# Side-chain substitutions in a minibinder against a bacterial pyrophosphokinase

The target was bacterial 2-amino-4-hydroxy-6-hydroxymethyldihydropteridine pyrophosphokinase.

Target sequence: MTDKIYILLGSNLGNRKQNLETAIFKLQQRVDICINRVSSVYETEPIDLQDNGNSFLNQVIEISFDGFPENLLTTLEIIEFEMGRKNKGNYQSRIIDLDILFFNDRIVNSKTLKIPHKEILNRPFAMIPLLELESDLVHPEEKILVSHFLNKKNRNNVKLYN

Starting binder sequence: MSEKEKEKEFEKLAREVLKMQKRKSRRELRKAKSKKEREEAAEELIQQYLIIAEIMREHSPRVFFKFKPRIRREIRWLYRQMR

All structures and effects on binding were computed, and none was tested by experiment.

## 1. A53→W/I71→E/Y79→T

According to the model, A53→W/I71→E/Y79→T likely diminished binding greatly, so the starting design remained the template, the best design so far. Binder A53 and I71 had rested against target V31, while Y79 had covered target D66, G67, F68 and N71. The candidate could not be placed reliably. Crowding at V31, a charge beside that hydrophobic residue or the loss of the aromatic ring could each have contributed.

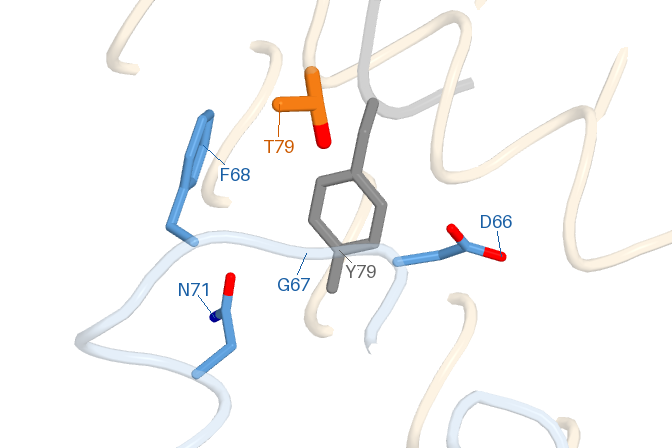
Y79→T beside target D66, G67, F68 and N71, with the old side chain gray, the new one orange and target residues blue. Dashes in these pictures mark polar contacts in a single prediction; some don't hold up in repeat predictions, and the text doesn't count them.

## 2. R83→E

With R83→E applied, predicted binding was enhanced, and this candidate became the template. Both side chains at the binder's last position lay against target F68, so the contacts did not explain the gain. The charge reversal may have improved the electrostatics more broadly.

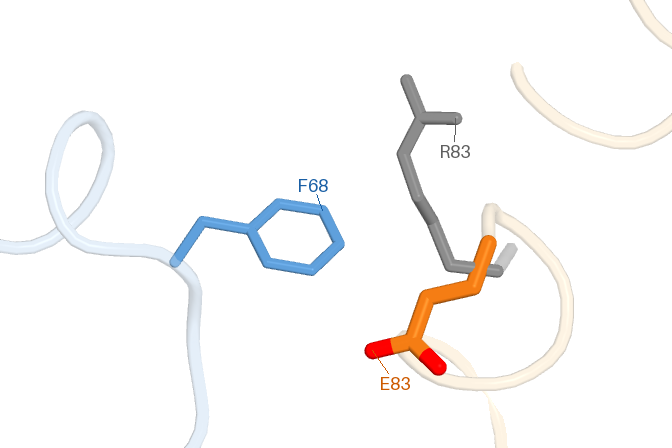
R83→E beside target F68.

## 3. R57→T/R76→N/Y79→K

R57→T/R76→N/Y79→K sharply weakened modeled binding and was discarded. Binder R57 had hydrogen-bonded to target Q29, and R76 had formed a salt bridge with target D66. No dependable pose emerged, perhaps because shorter, neutral residues could not replace those arginines, or because lysine lacked the flat face of Y79.

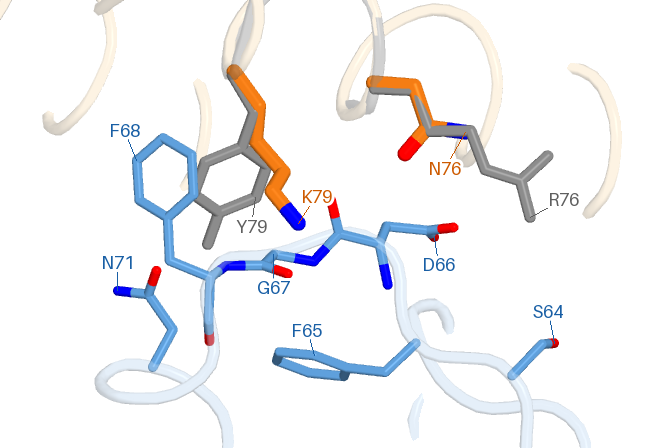
Y79→K and R76→N, overlaid on the template's pose, near target D66, G67, F68 and N71.

## 4. R57→V/F64→H/E83→P

Computed engagement of the target by the R57→V/F64→H/E83→P candidate waned markedly, and the template stood. Binder V57 lost the contact with target Q29, and H64 only grazed target V31, though P83 still met target F68. Elsewhere, binder Y79 gained a hydrogen bond to target D32, but K68 lost its bonds to the target backbone at R30 and I33, and R72 left target C34. Thinner contact around V31 plausibly outweighed the gain.

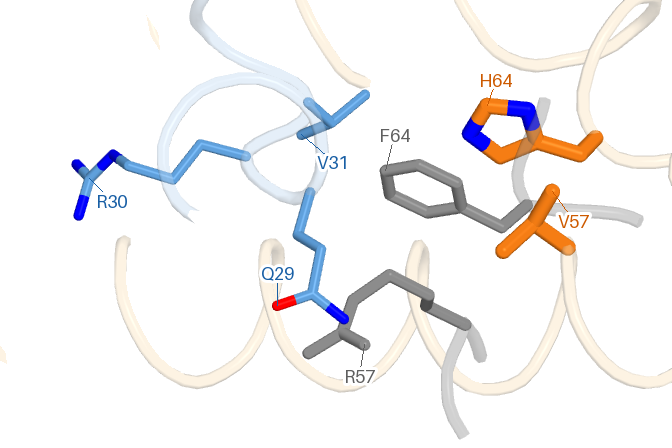
F64→H and R57→V near target Q29, R30 and V31.

## 5. R57→E/R72→D/E83→K

Provided R57→E/R72→D/E83→K was present, the binder's hold was expected to loosen drastically, so the template was kept. Binder R72 had touched target V31 and C34, hydrogen-bonded to S64 and paired with D66. An aspartate there would probably repel D66, but with three charges reversed and no trustworthy pose, the cause remained open.

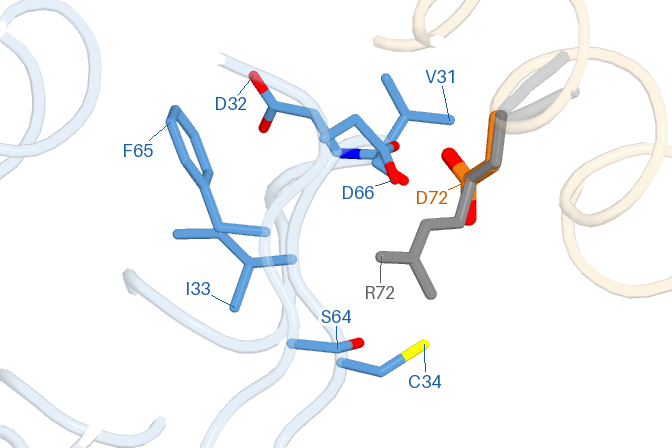
R72→D, overlaid on the template's pose, near target V31, C34, S64 and D66.

## 6. I75→V/Y79→Q/E83→R

For the binder carrying I75→V/Y79→Q/E83→R, predicted association was strongly disfavored relative to the template, which stayed. The model found no convincing arrangement. Binder I75 and Y79 had both leaned on target D66, and their smaller replacements presumably covered that loop less well. The candidate also undid the favorable change at position 83.

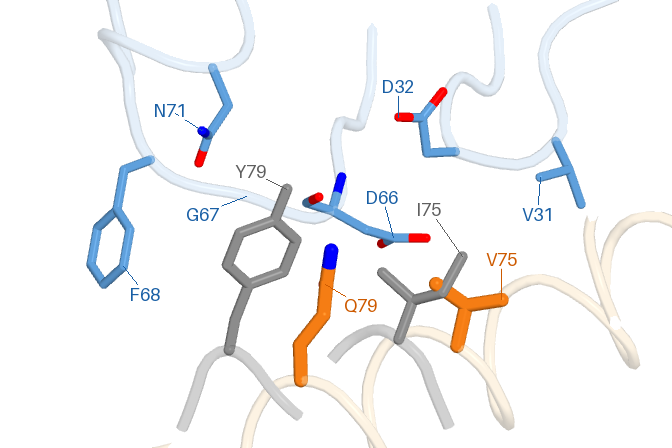
Y79→Q and I75→V near target V31, D32, D66, G67, F68 and N71.

## 7. E16→A/L29→I/L50→K

From what the model said, E16→A/L29→I/L50→K likely diminished binding, and it was not kept. Binder positions 16 and 29 made no lasting target contact before or after. L50, in the second helix, had only brushed target R30, V31 and D32. K50 formed a salt bridge with D32 but also sat near the positive R30, and that repulsion may have cost more than the bridge returned.

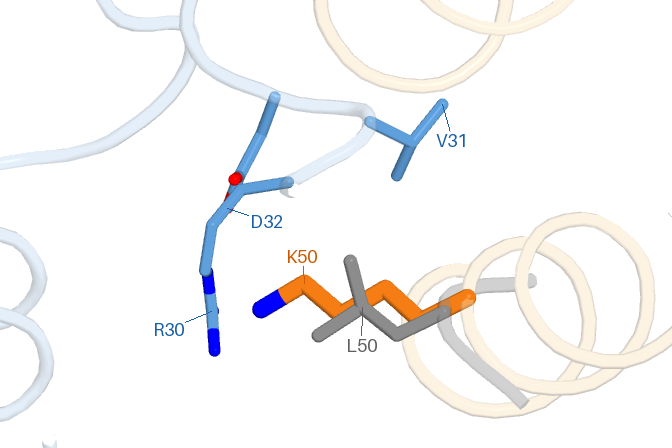
L50→K beside target R30, V31 and D32.

## 8. A53→V/R72→K/E83→Y

With A53→V/R72→K/E83→Y applied, computed binding was greatly reduced, leaving the template unchanged. Binder V53 and Y83 still touched target V31 and F68, respectively. K72 kept the salt bridge to target D66 and bonded to the V31 backbone, but lost C34 and S64. The pose shifted, with binder Y79 gaining a hydrogen bond to target D32 and K68 losing contacts with target R30, V31 and I33. Lysine may have been unable to reproduce the reach of arginine's broad guanidinium group, although this substitution was not tested alone.

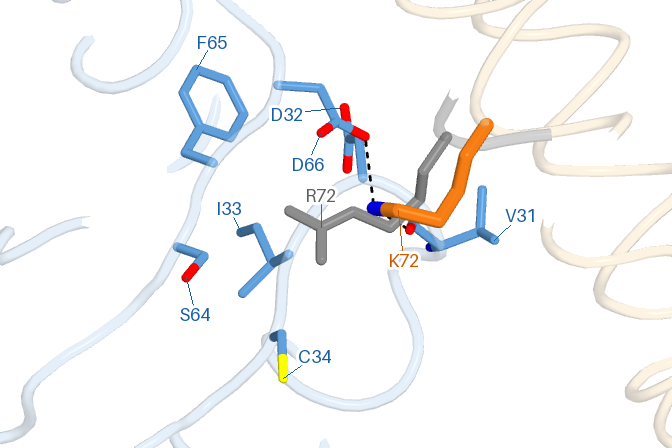
R72→K near target V31, C34, S64 and D66.

## 9. Q47→E/L50→N/R76→I

Q47→E/L50→N/R76→I improved predicted binding and gave the next template. Binder position 47, previously without a stable contact, now formed a salt bridge with target R30. N50 settled against R30 and hydrogen-bonded to the target backbone at V31, where leucine had offered no polar group. I76 gave up the salt bridge to target D66 but still touched it.

The binder also shifted. Its E43 hydrogen-bonded to target N71 and I75 met target V31 and D32, while A53 and F64 left V31 and K68 lost its bond to the R30 backbone. An acid and a neutral amide plausibly suited the surroundings of R30, though no single substitution could be credited.

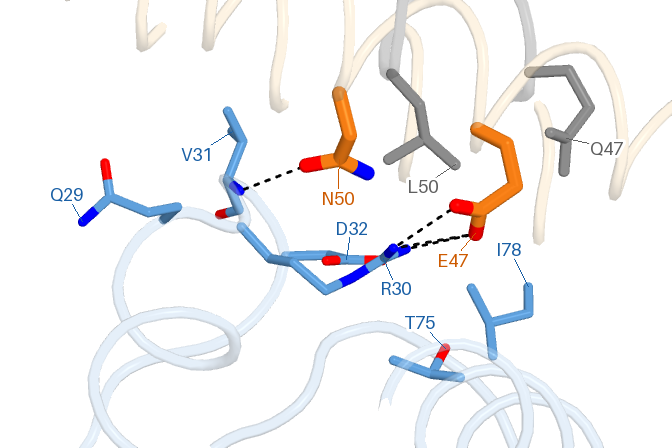
L50→N and Q47→E near target Q29, R30, V31 and D32.

## 10. Y79→A

Modeled engagement by the Y79→A candidate waned severely, and it was dropped. In the template, binder Y79 reached from the third helix to hydrogen-bond with target D32 and lie against F65, D66, G67 and N71. Alanine left no credible pose. This lone substitution showed how much the prediction depended on the tyrosine, probably because it spanned two target loops.

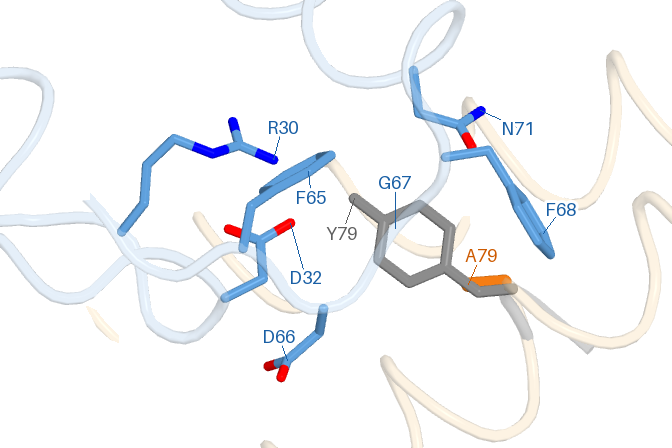
Y79→A, overlaid on the template's pose, near target D32, F65, D66, G67 and N71.

## 11. I46→V/N50→I/Y79→F

Once I46→V/N50→I/Y79→F was present, the binder's hold was predicted to loosen greatly, and the template was retained. Binder I46 had only skimmed target R30 and D32. The other two substitutions removed the groups that hydrogen-bonded to target V31 and D32. The candidate's placement was uncertain, suggesting that hydrophobic bulk could not replace those bonds.

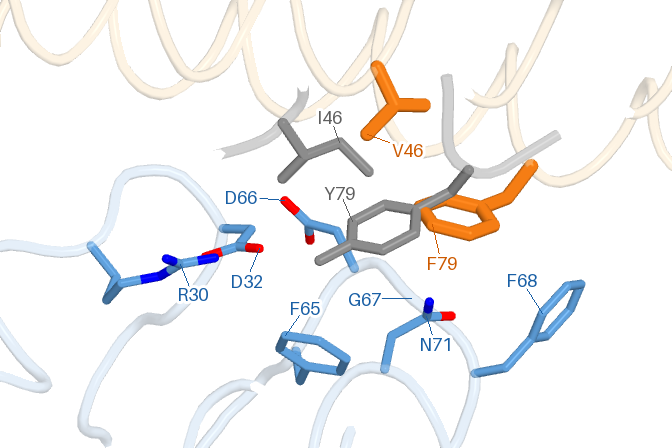
Y79→F and I46→V near target R30, D32, F65, D66 and N71.

## 12. S34→T/E43→Q/R70→Q

For the binder carrying S34→T/E43→Q/R70→Q, computed association was favored over the template, and all three substitutions were carried forward. Binder positions 34 and 70 had no persistent target contact in either design, and Q43 hydrogen-bonded to target N71 as E43 had. The contacts therefore left the improvement unexplained.

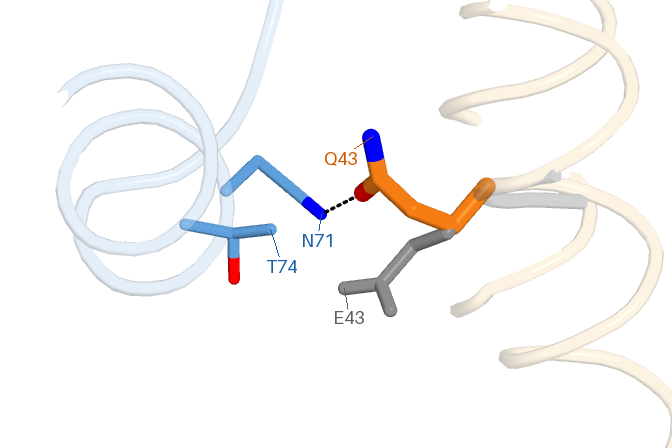
E43→Q beside target N71 and T74.

## 13. Q43→M

By the model's estimate, Q43→M likely had little effect on binding, so the template kept Q43. Methionine exchanged the hydrogen bond to target N71 for packing against N71 and T74, apparently an even trade on this target helix.

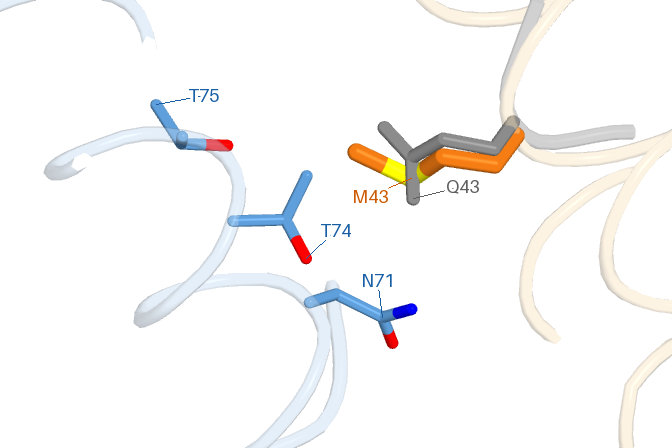
Q43→M beside target N71, T74 and T75.

## 14. E47→R/N50→G/Y79→R

With E47→R/N50→G/Y79→R applied, predicted binding fell steeply, and the candidate was set aside. No reliable pose was found. In the template's geometry, binder R47 would face the like charge of target R30, glycine would lack the amide that bonded to target V31, and the tyrosine ring would be gone. Any of these could have hurt.

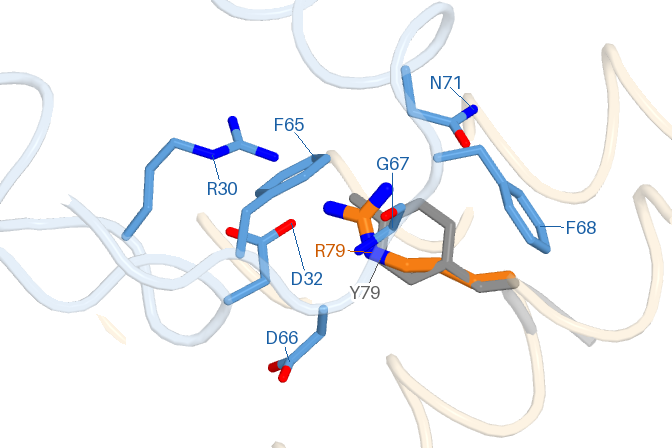
Y79→R, overlaid on the template's pose, near target D32, F65, D66, G67 and N71.

## 15. N50→E/A53→L/R57→Q

N50→E/A53→L/R57→Q greatly weakened computed binding and was not adopted. Binder N50 had contacted target R30 and V31, A53 had grazed V31, and R57 had bonded to the backbone of target Q29. The pose was unresolved even with Y79 intact. Binder E50 may have been repelled by target D32, or L53 may have crowded V31.

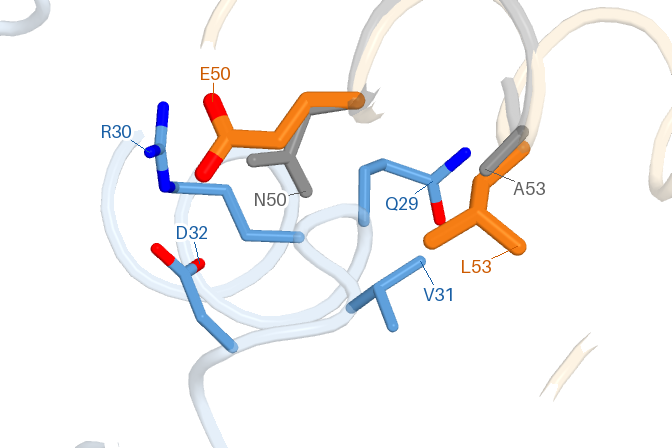
N50→E and A53→L, overlaid on the template's pose, near target Q29, R30, V31 and D32.

## 16. R57→L/R72→M/Y79→F

Predicted engagement by the R57→L/R72→M/Y79→F candidate waned sharply, and the template stayed. The substitutions stripped away the polar groups that had met target Q29, D66 and D32, respectively. The model could not settle on a pose, again suggesting that this surface needed polar partners as well as packing.

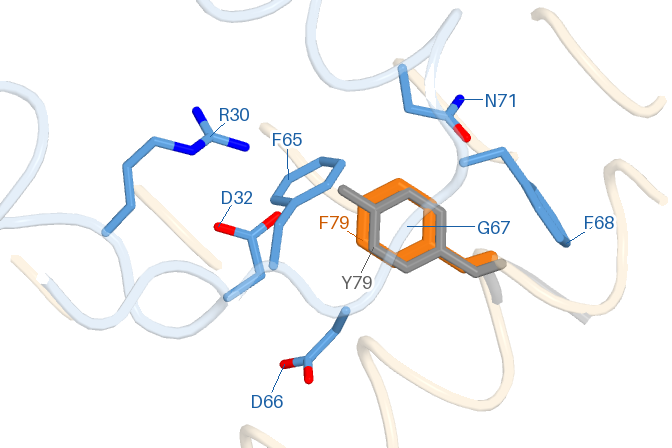
Y79→F, overlaid on the template's pose, near target D32, F65, D66, G67 and N71.

## 17. Q43→F

Provided Q43→F was present, the binder's hold was expected to stay about the same, and Q43 was retained. Phenylalanine traded the hydrogen bond to target N71 for contact with T74 and I78, while binder R57 lost touch with target Q29. The new packing may have offset those losses, or the lost contacts may have mattered little.

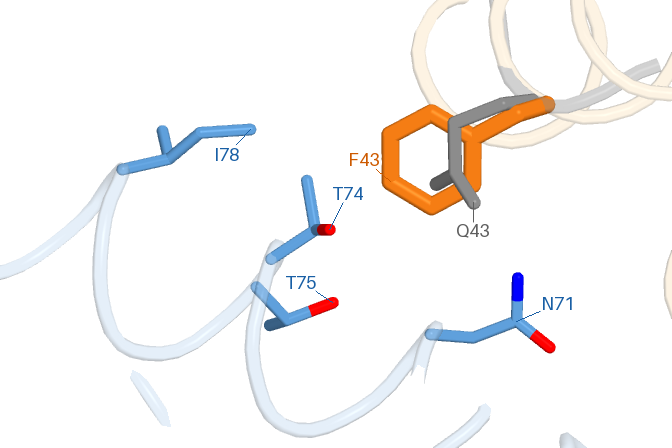
Q43→F beside target N71, T74, T75 and I78.

## What the target wants from a binder

Candidate 12 was the best design overall, with far better predicted binding than the start. It carried S34→T/E43→Q/Q47→E/L50→N/R70→Q/R76→I/R83→E.

Final binder sequence: MSEKEKEKEFEKLAREVLKMQKRKSRRELRKAKTKKEREEAAQELIEQYNIIAEIMREHSPRVFFKFKPQIRREIIWLYRQME

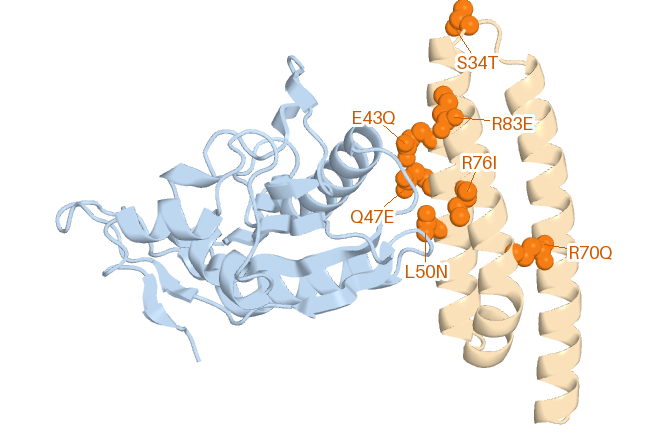
The final complex, with the target pale blue, the binder pale orange and side chains that differ from the start as orange spheres.

The predictions favored a binder whose second and third helices covered the target loops around V31 and D66. The clearest requirement was tyrosine at binder position 79, with its ring against the D66 loop and a hydrogen bond to target D32. Every candidate that replaced it fared far worse, although only alanine was tried alone.

In the confidently modeled final interface, binder I71 and I75 supplied hydrophobic packing on target V31, while R72 paired with target D66 and I76 rested against it. On the second helix, the favored combination was an acid at 47 for target R30, a small neutral amide at 50 for the V31 backbone, and arginine at 57 for Q29. These preferences were inferred from contacts and grouped substitutions. Binder position 43 accepted glutamine, methionine or phenylalanine about equally, and position 83, beside target F68, preferred glutamate to arginine.

The predictions disfavored candidates that removed binder Y79 or R72, swapped several polar contacts for hydrophobic ones, or put either charge at position 50, close to the oppositely charged target residues R30 and D32.